# Refining a minibinder against an Lrp/AsnC family regulator

A phenylalanine sits at the end of a strand on the target, an Lrp/AsnC family transcriptional regulator from Sphingomonadaceae. The starting minibinder pairs its own first strand with that one and lays a helix against a neighbouring helix of the target. All structures and binding changes here come from computation, and none is measured in the lab.

Target sequence: MTLGALDRKILDRLQQNGRISNVALAEQIGMSPSPCLRRLKQLEDSGVIKGYTAILDRVAVGQGLLAFVEVKVPQVPGEPIIERFSEAVLREPAIVGCYVTAGQFDFLLKVVTADMLSYGQLAQNVILRLPGVQDTRTTFVLETIKETTAVPITA

Starting binder: RLLKAFMTLKKKKNDDDDEEEIELIMVIIEIGKNGEEIVVKTTYRGKLDKDMEKILKLMIEFYELALEIFKQ

Predicted starting complex, target first:
């Protein structure tokens, strides 16, 4: 799907306010309401817009600890360790991101818990028990300067 | 001045292969304006049991207090 200039304005406004009315959106991007609604539907149907959700303040909901966990999972020929690891990661709500990385470690986990004690319990009971896990290194986030779900949309 | 906090957890192979041992290392590093380093490091080696849970709790409480002191 090819994105035009108006599509990019639609996407940018929606990332700022997902509850914006169709009329307000059309006004902000200089488009008539009917064509705007039609194009928005196309963007949704195509999967460019994956969905809508609330963005929460982690501290306000009691989930104030953010940590990044580098994980080493040595390969064992003939064993589906990565598949089992991935399945276990997908089941754990406190793991909010998991990425294959280059370097000394194999995966990077983004983890959200209430506090360091809760993280310690998660590390002991879940992370160390993930299939194939040998070594982990957790970096605790002491301060968040910037954090956004937005994807840069350039003209 | 920089403040870093991290934790390393490693599974260790046991000679008897009865139970896995865990090495837990918690580190706080403060790097002062003059490049001076203060390193607070604690290490636990043992089995993953009720005693480890108690030690982990104490180590975390210690590190939370130390972080608070270093931020002042």
């Amino acid at each position: 799907m090819t994105l035009g200039a108006l599509d990019r304005k639609i996407l940018d406004r929606l990332q700022q306010n997902g509850r914006i009315s169709n009329v307000a959106l059309a006004e902000q991007i200089g488009m008539s309401p009917s064509p705007c609604l039609r194009r928005l539907k196309q963007l949704e149907d195509s999967g460019v817009i994956k969905g809508y959700t609330a963005i929460l303040d982690r501290v306000a909901v009691g989930q104030g600890l953010l940590a990044f966990v580098e994980v080493k999972v040595p390969q064992v020929p003939g064993e589906p360790i990565i598949e089992r690891f991935s399945e276990a990661v997908l089941r754990e709500p406190a793991i909010v991101g998991c990425y294959v990385t280059a370097g000394q470690f194999d995966f990077l986990l983004k983890v959200v818990t209430a506090d360091m004690l809760s993280y310690g319990q998660l590390a002991q009971n879940v992370i160390l028990r993930l299939p194939g896990v040998q070594d982990t290194r957790t970096t605790f986030v002491l301060e968040t300067i910037k954090e956004t779900t937005a994807v840069p949309i350039t003209a | 001045r920089l403040l870093k906090a991290f934790m390393t957890l490693k599974k260790k192979k046991n000679d008897d292969d009865d139970e896995e041992e865990i090495e837990l290392i918690m580190v706080i590093i403060e790097i002062g304006k003059n490049g001076e380093e203060i390193v607070v490091k604690t290490t636990y080696r043992g089995k993953l049991d009720k005693d480890m849970e108690k030690i982990l709790k104490l180590m975390i409480e210690f590190y939370e207090l130390a972080l608070e002191i270093f931020k002042q």

That phenylalanine is Phe140. Residues numbered above 100 belong to the target, as does Leu65; all others named here are the binder's. Each mutant is built on the current lead, the best design so far, and compared with it.

## F6I + D18G

With F6I + D18G, the binder is predicted to bind better. Phe6, on the pairing strand, rests against the target's Arg137, whereas Ile6 only grazes the stretch from Arg137 to Phe140. Nearby, Ala5 gains contact with Leu142, and Lys11 with Val133 and Gln134. Isoleucine's β-branched shape suits strands and may help seat this one. Loop position 18 has no lasting target contact, but its contribution cannot be separated out. Both changes are kept.

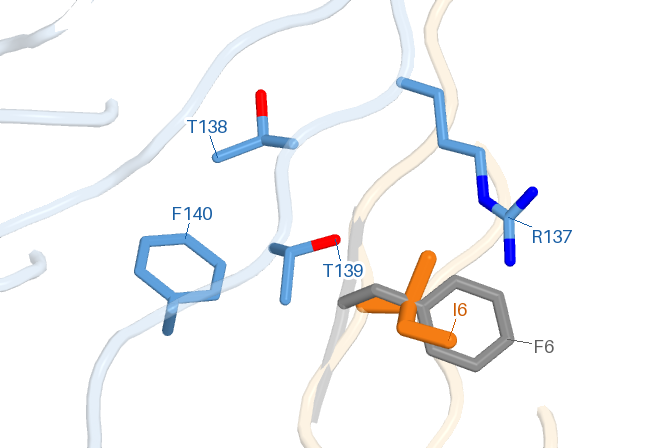
F6I beside Arg137, Thr138, Thr139 and Phe140, with the old side chain gray, the new one orange and target residues blue. Only one of the repeated predictions is pictured each time, with dashes for its possible hydrogen bonds; the discussion ignores those that don't recur across predictions.

## I6L + L56S

I6L + L56S leaves predicted affinity about level. Leu6 leans on the target's Thr139, while helix position 56 trades packing on Gly120 for a hydrogen bond to Gln124. Asp49 gains a salt bridge with Arg129 and Met52 engages Gln124, but Ala5 loses its packing on Phe140 and Leu142. Gains and losses may cancel, and the lead stands.

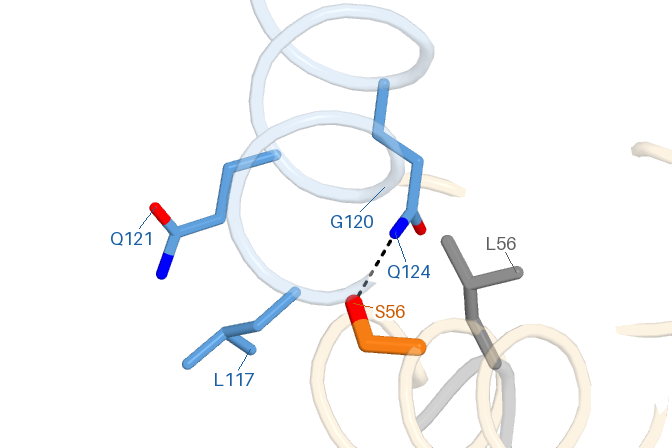
L56S with the target's Leu117, Gly120, Gln121 and Gln124.

## M7Q + M26F + E64R + L67M

Computed binding goes down sharply for M7Q + M26F + E64R + L67M. In the lead, Met7 packs against the target's Tyr119 and Phe140, Met26 brushes Met116, and Leu67 touches Leu142. The mutant cannot be placed reliably, so its contacts are unknown. A polar glutamine beside two aromatic rings is a plausible liability, but any of the changes could be responsible. None is kept.

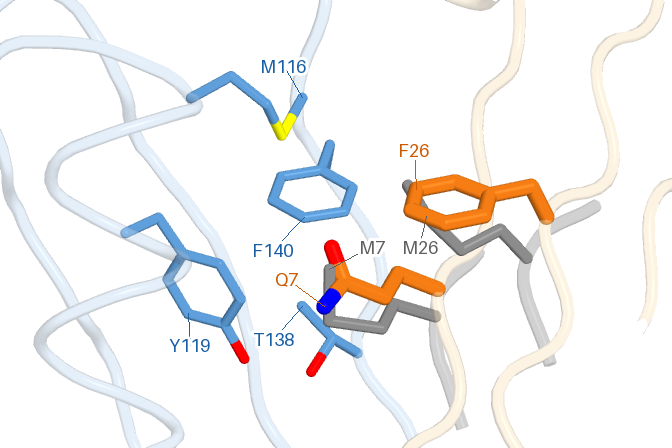
M7Q and M26F near the target's Met116, Tyr119, Thr138 and Phe140.

## F70H

F70H is predicted to bind far more tightly. Phe70, near the end of the binder's helix, has no persistent contact with the target. His70 lies against Leu142 and Glu143 and hydrogen-bonds to the glutamate. A ring that can both pack and donate a hydrogen bond seems well matched to this partly oily, partly acidic loop. Farther along the helix, Leu56 picks up Gln121 and Met59 picks up Met116. This mutant becomes the current lead.

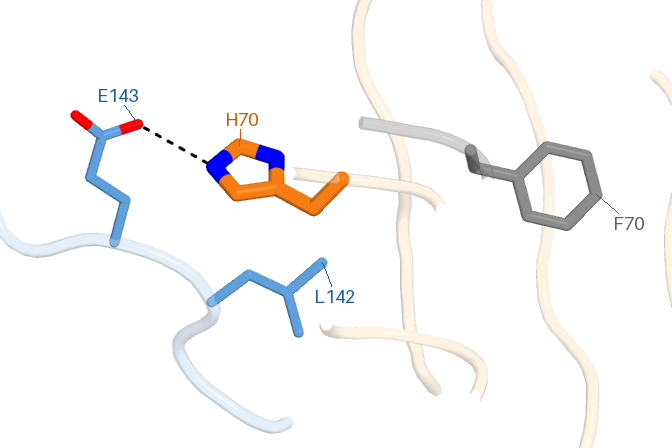
F70H beside the target's Leu142 and Glu143, with the old binder laid onto the new pose.

## I60V

The modelled interaction gets much weaker with I60V. Ile60, in the helix, spans the target's Met116 and Leu117, but the shorter valine reaches only Met116. Leu67 also loses Leu142. That is a large effect for one methyl group, and it may reflect a shift in how the helix sits in this particular design. Ile60 stays.

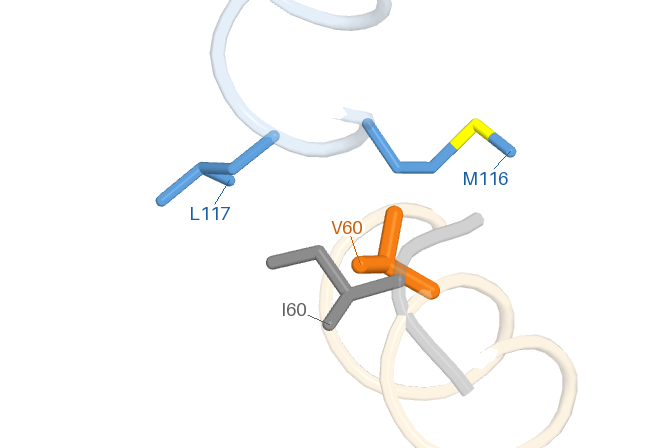
I60V against the target's Met116 and Leu117.

## M7L + L9M + M52K + F62W

Predicted affinity rises with M7L + L9M + M52K + F62W. Leu7 and Met9 preserve the backbone hydrogen bonds to the target's Thr138 and Thr136, and still pack on Phe140 and Leu128, respectively. Trp62 takes over from Phe62 against Phe140.

The clearest difference is at helix position 52. Methionine hardly reaches Gln124 and Asn125, whereas lysine packs on Gln124, makes a backbone hydrogen bond with it and also hydrogen-bonds to Asn125. These polar contacts may outweigh lysine's closeness to the positively charged Arg129, though no single change can be credited. All four are carried forward.

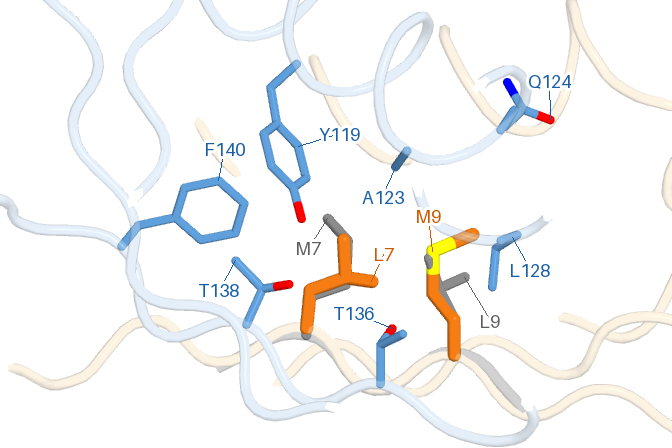
M7L and L9M among the target's Tyr119, Ala123, Gln124, Leu128, Thr136, Thr138 and Phe140.

## I6W

I6W is predicted to bind worse. Tryptophan lies on the target's Arg137, as isoleucine does in the current lead, but the backbone hydrogen bond between Ala5 and Phe140 disappears. The bulky ring may disturb the strand pairing. The change is dropped.

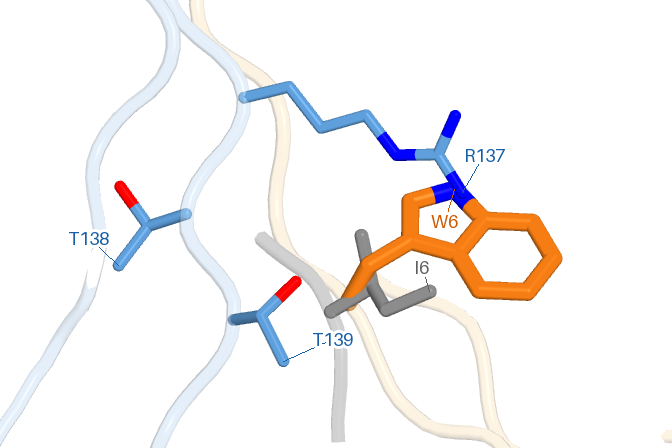
I6W beside the target's Arg137, Thr138 and Thr139.

## L56S

On its own, L56S makes computed binding go down. Leu56 now covers the target's Leu117, Gly120 and Gln121, and serine exchanges all that for a hydrogen bond to Gln124. Glycine has no side chain, so it leaves a hollow that leucine probably fills better. The earlier, neutral pairing with I6L involved a different lead, in which Leu56 had less packing to lose. Leucine remains.

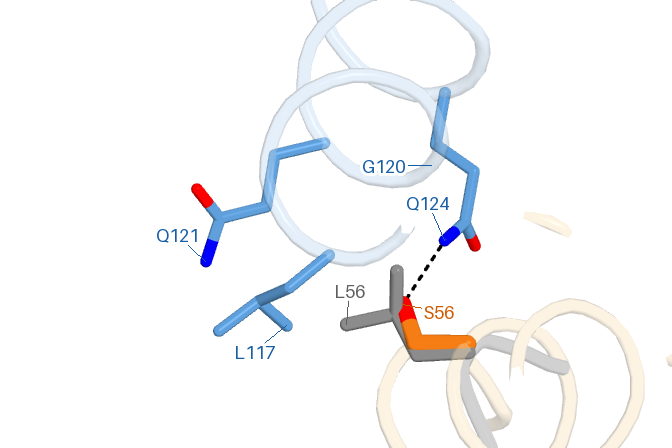
L56S facing the target's Leu117, Gly120, Gln121 and Gln124.

## I6W + Y63F

The binder carrying I6W + Y63F is predicted to bind more weakly. Phe63, in the helix, keeps the tyrosine's contacts with the target's Leu65, Met116 and Phe140. Trp6 sits on Arg137, and Ala5 again loses its backbone bond to Phe140. Since I6W alone does the same, tryptophan could account for the result, and removing the tyrosine hydroxyl brings no rescue. Neither change is adopted.

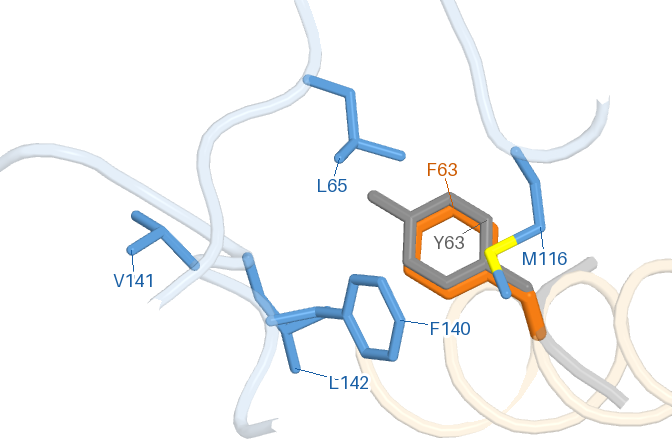
Y63F with the target's Leu65, Met116, Phe140, Val141 and Leu142.

## Y63R

Predicted affinity falls with Y63R. Arginine touches the same target residues as tyrosine, Leu65, Met116 and Phe140, so the contacts alone do not explain the loss. All are hydrophobic, however, and placing a charge among them probably costs favorable interactions with water. Tyr63 is retained.

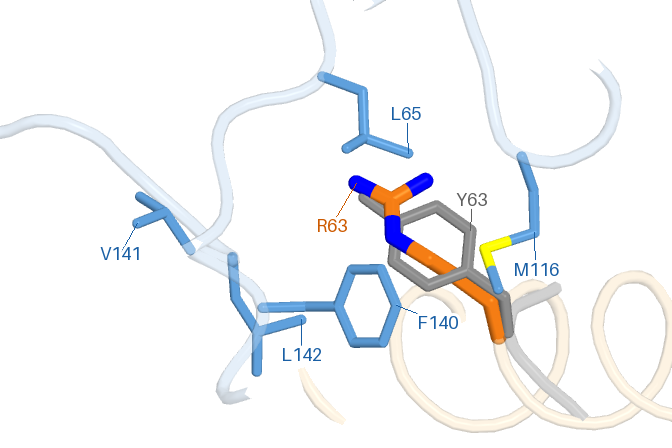
Y63R with the target's Leu65, Met116, Phe140, Val141 and Leu142.

## I60V

In the current lead, I60V has little effect on computed binding. This time valine reaches both Met116 and Leu117 on the target, just as isoleucine does. The contrast with the earlier mutant suggests that covering this patch matters more than the exact side chain, and that the surrounding design determines whether valine is long enough. Isoleucine stays.

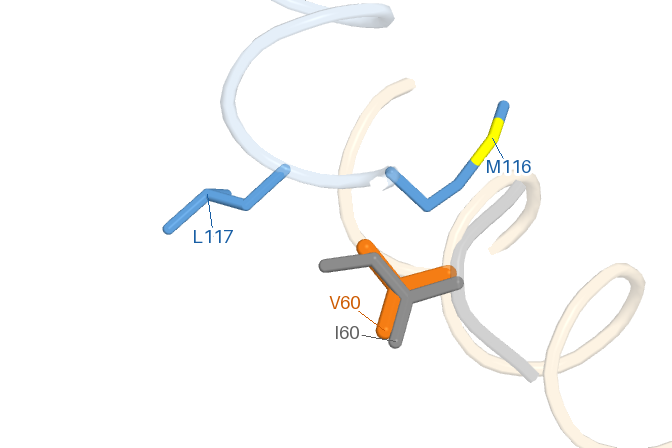
I60V next to the target's Met116 and Leu117.

## L48M

The modelled interaction is about as strong with L48M as without it. Leu48, in a loop, only skims the target's Gln124 and Leu128. The longer, flexible methionine settles against Leu128 and Arg129, while Leu56 loses touch with Gln121. The added contact brings no net benefit, and the lead is unchanged.

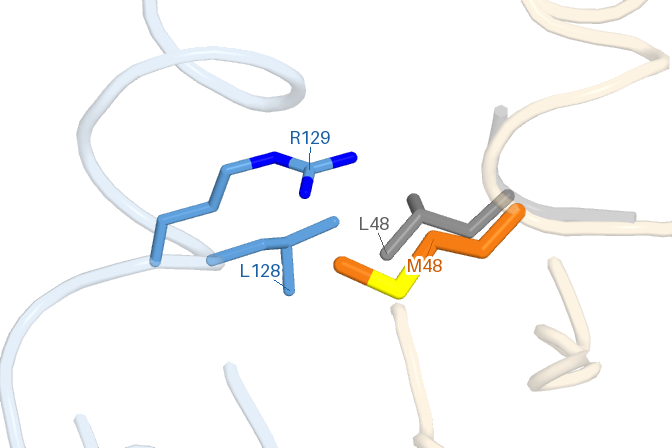
L48M near the target's Leu128 and Arg129.

## I6F

I6F, which restores the starting residue, is predicted to bind worse. Phenylalanine touches the target's Thr139 as well as Arg137, and Leu7 and Thr8 gain packing too, but Lys11 no longer packs on Gln134. More contact evidently need not mean a better fit. The result supports a role for isoleucine in the gain from F6I + D18G, and Ile6 is kept.

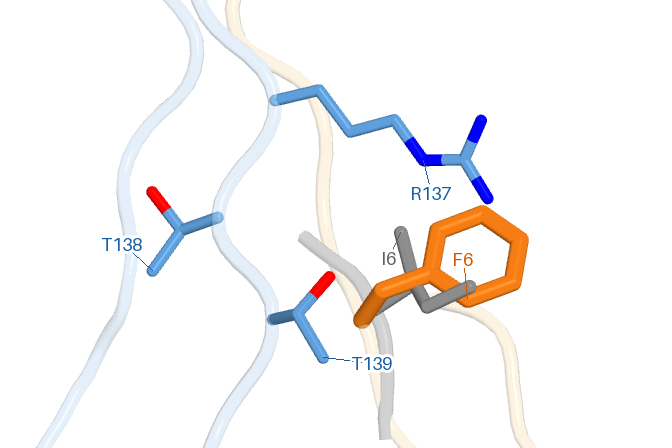
I6F beside the target's Arg137, Thr138 and Thr139.

## I6W + I29E

Computed binding goes down for I6W + I29E. Position 29, on the binder's second strand, makes no regular target contact with either side chain. Trp6 rests on Arg137 and its neighbours gain packing, but Lys11 stops packing on Gln134 and Ile22 on Leu128. The Ala5 backbone bond is not lost here, so its loss cannot be the whole explanation for tryptophan. A large ring may strain the pairing in several ways, though Glu29 could also contribute. Both changes are discarded.

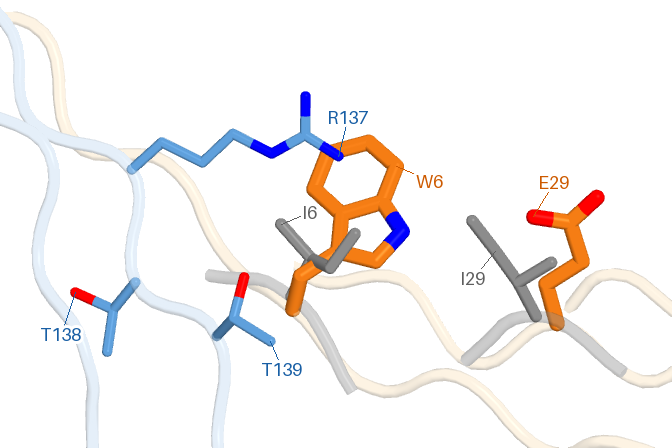
I6W and I29E, with the target's Arg137, Thr138 and Thr139.

## H70Y

Predicted affinity holds steady with H70Y. Like histidine, tyrosine packs on the target's Leu142 and hydrogen-bonds to Glu143, and it also packs against the glutamate. Tyrosine differs from the original phenylalanine only by a hydroxyl, which points to hydrogen bonding as the useful feature here. His70 remains in the lead.

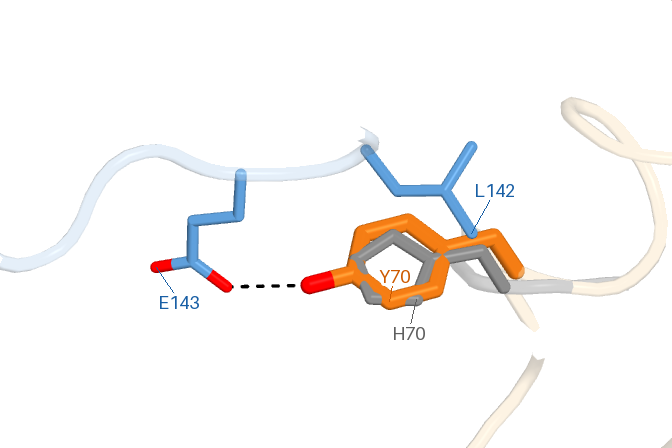
H70Y against the target's Leu142 and Glu143.

## I55Q

I55Q is predicted to bind about as well as the current lead. This helix position switches from packing on the target's Gln124 to hydrogen-bonding with it. Met9, Leu56 and Met59 gain small-scale contacts, while Leu56 loses Leu117 and Lys11 loses packing on Gln134. Gln124 appears to accept either kind of partner here, and the change is not adopted.

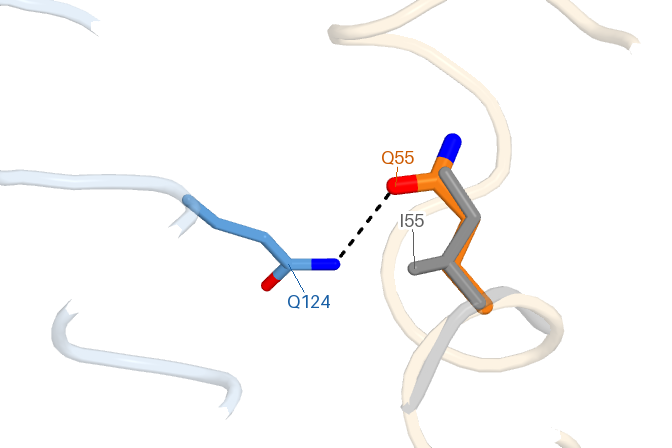
I55Q beside the target's Gln124.

## What this target wants from a binder

The best design carries F6I + M7L + L9M + D18G + M52K + F62W + F70H. Its modelled interface is confident, and it is predicted to bind far better than the starting binder.

Final binder: RLLKAILTMKKKKNDDDGEEEIELIMVIIEIGKNGEEIVVKTTYRGKLDKDKEKILKLMIEWYELALEIHKQ

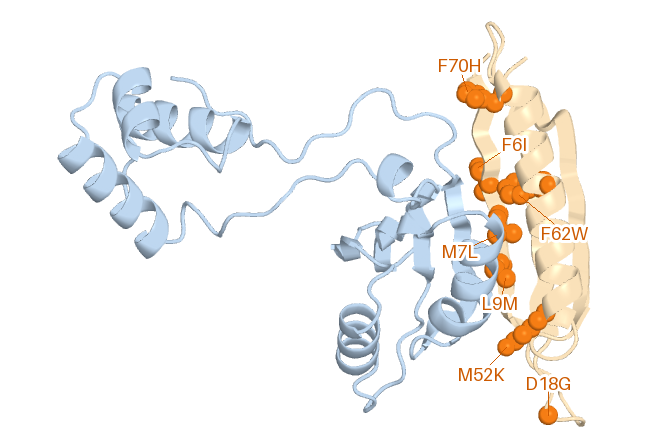
The whole final complex, with the target pale blue, the binder pale orange and side chains that differ from the start as orange spheres.

The predictions favor a paired strand in which binder positions 5, 7, 9 and 11 make backbone hydrogen bonds to the target's Phe140, Thr138, Thr136 and Gln134. Leucine or methionine at 7 and 9 covers Phe140 and Leu128. At position 6, isoleucine fares better than either phenylalanine or tryptophan.

Along the helix, they favor hydrophobic coverage: leucine at 56 over Gly120, isoleucine at 60 on Met116 and Leu117, and aromatic rings at 62 and 63 around Phe140. Serine at 56 and arginine at 63 are best avoided, and valine at 60 is unreliable.

Polar groups fit at the edges. Asp49 pairs with the target's Arg129 and Lys52 meets Gln124 and Asn125, though neither is tested alone. The clearest predicted gain comes at position 70, where the target favors a ring, histidine or tyrosine, that can rest on Leu142 while hydrogen-bonding to Glu143.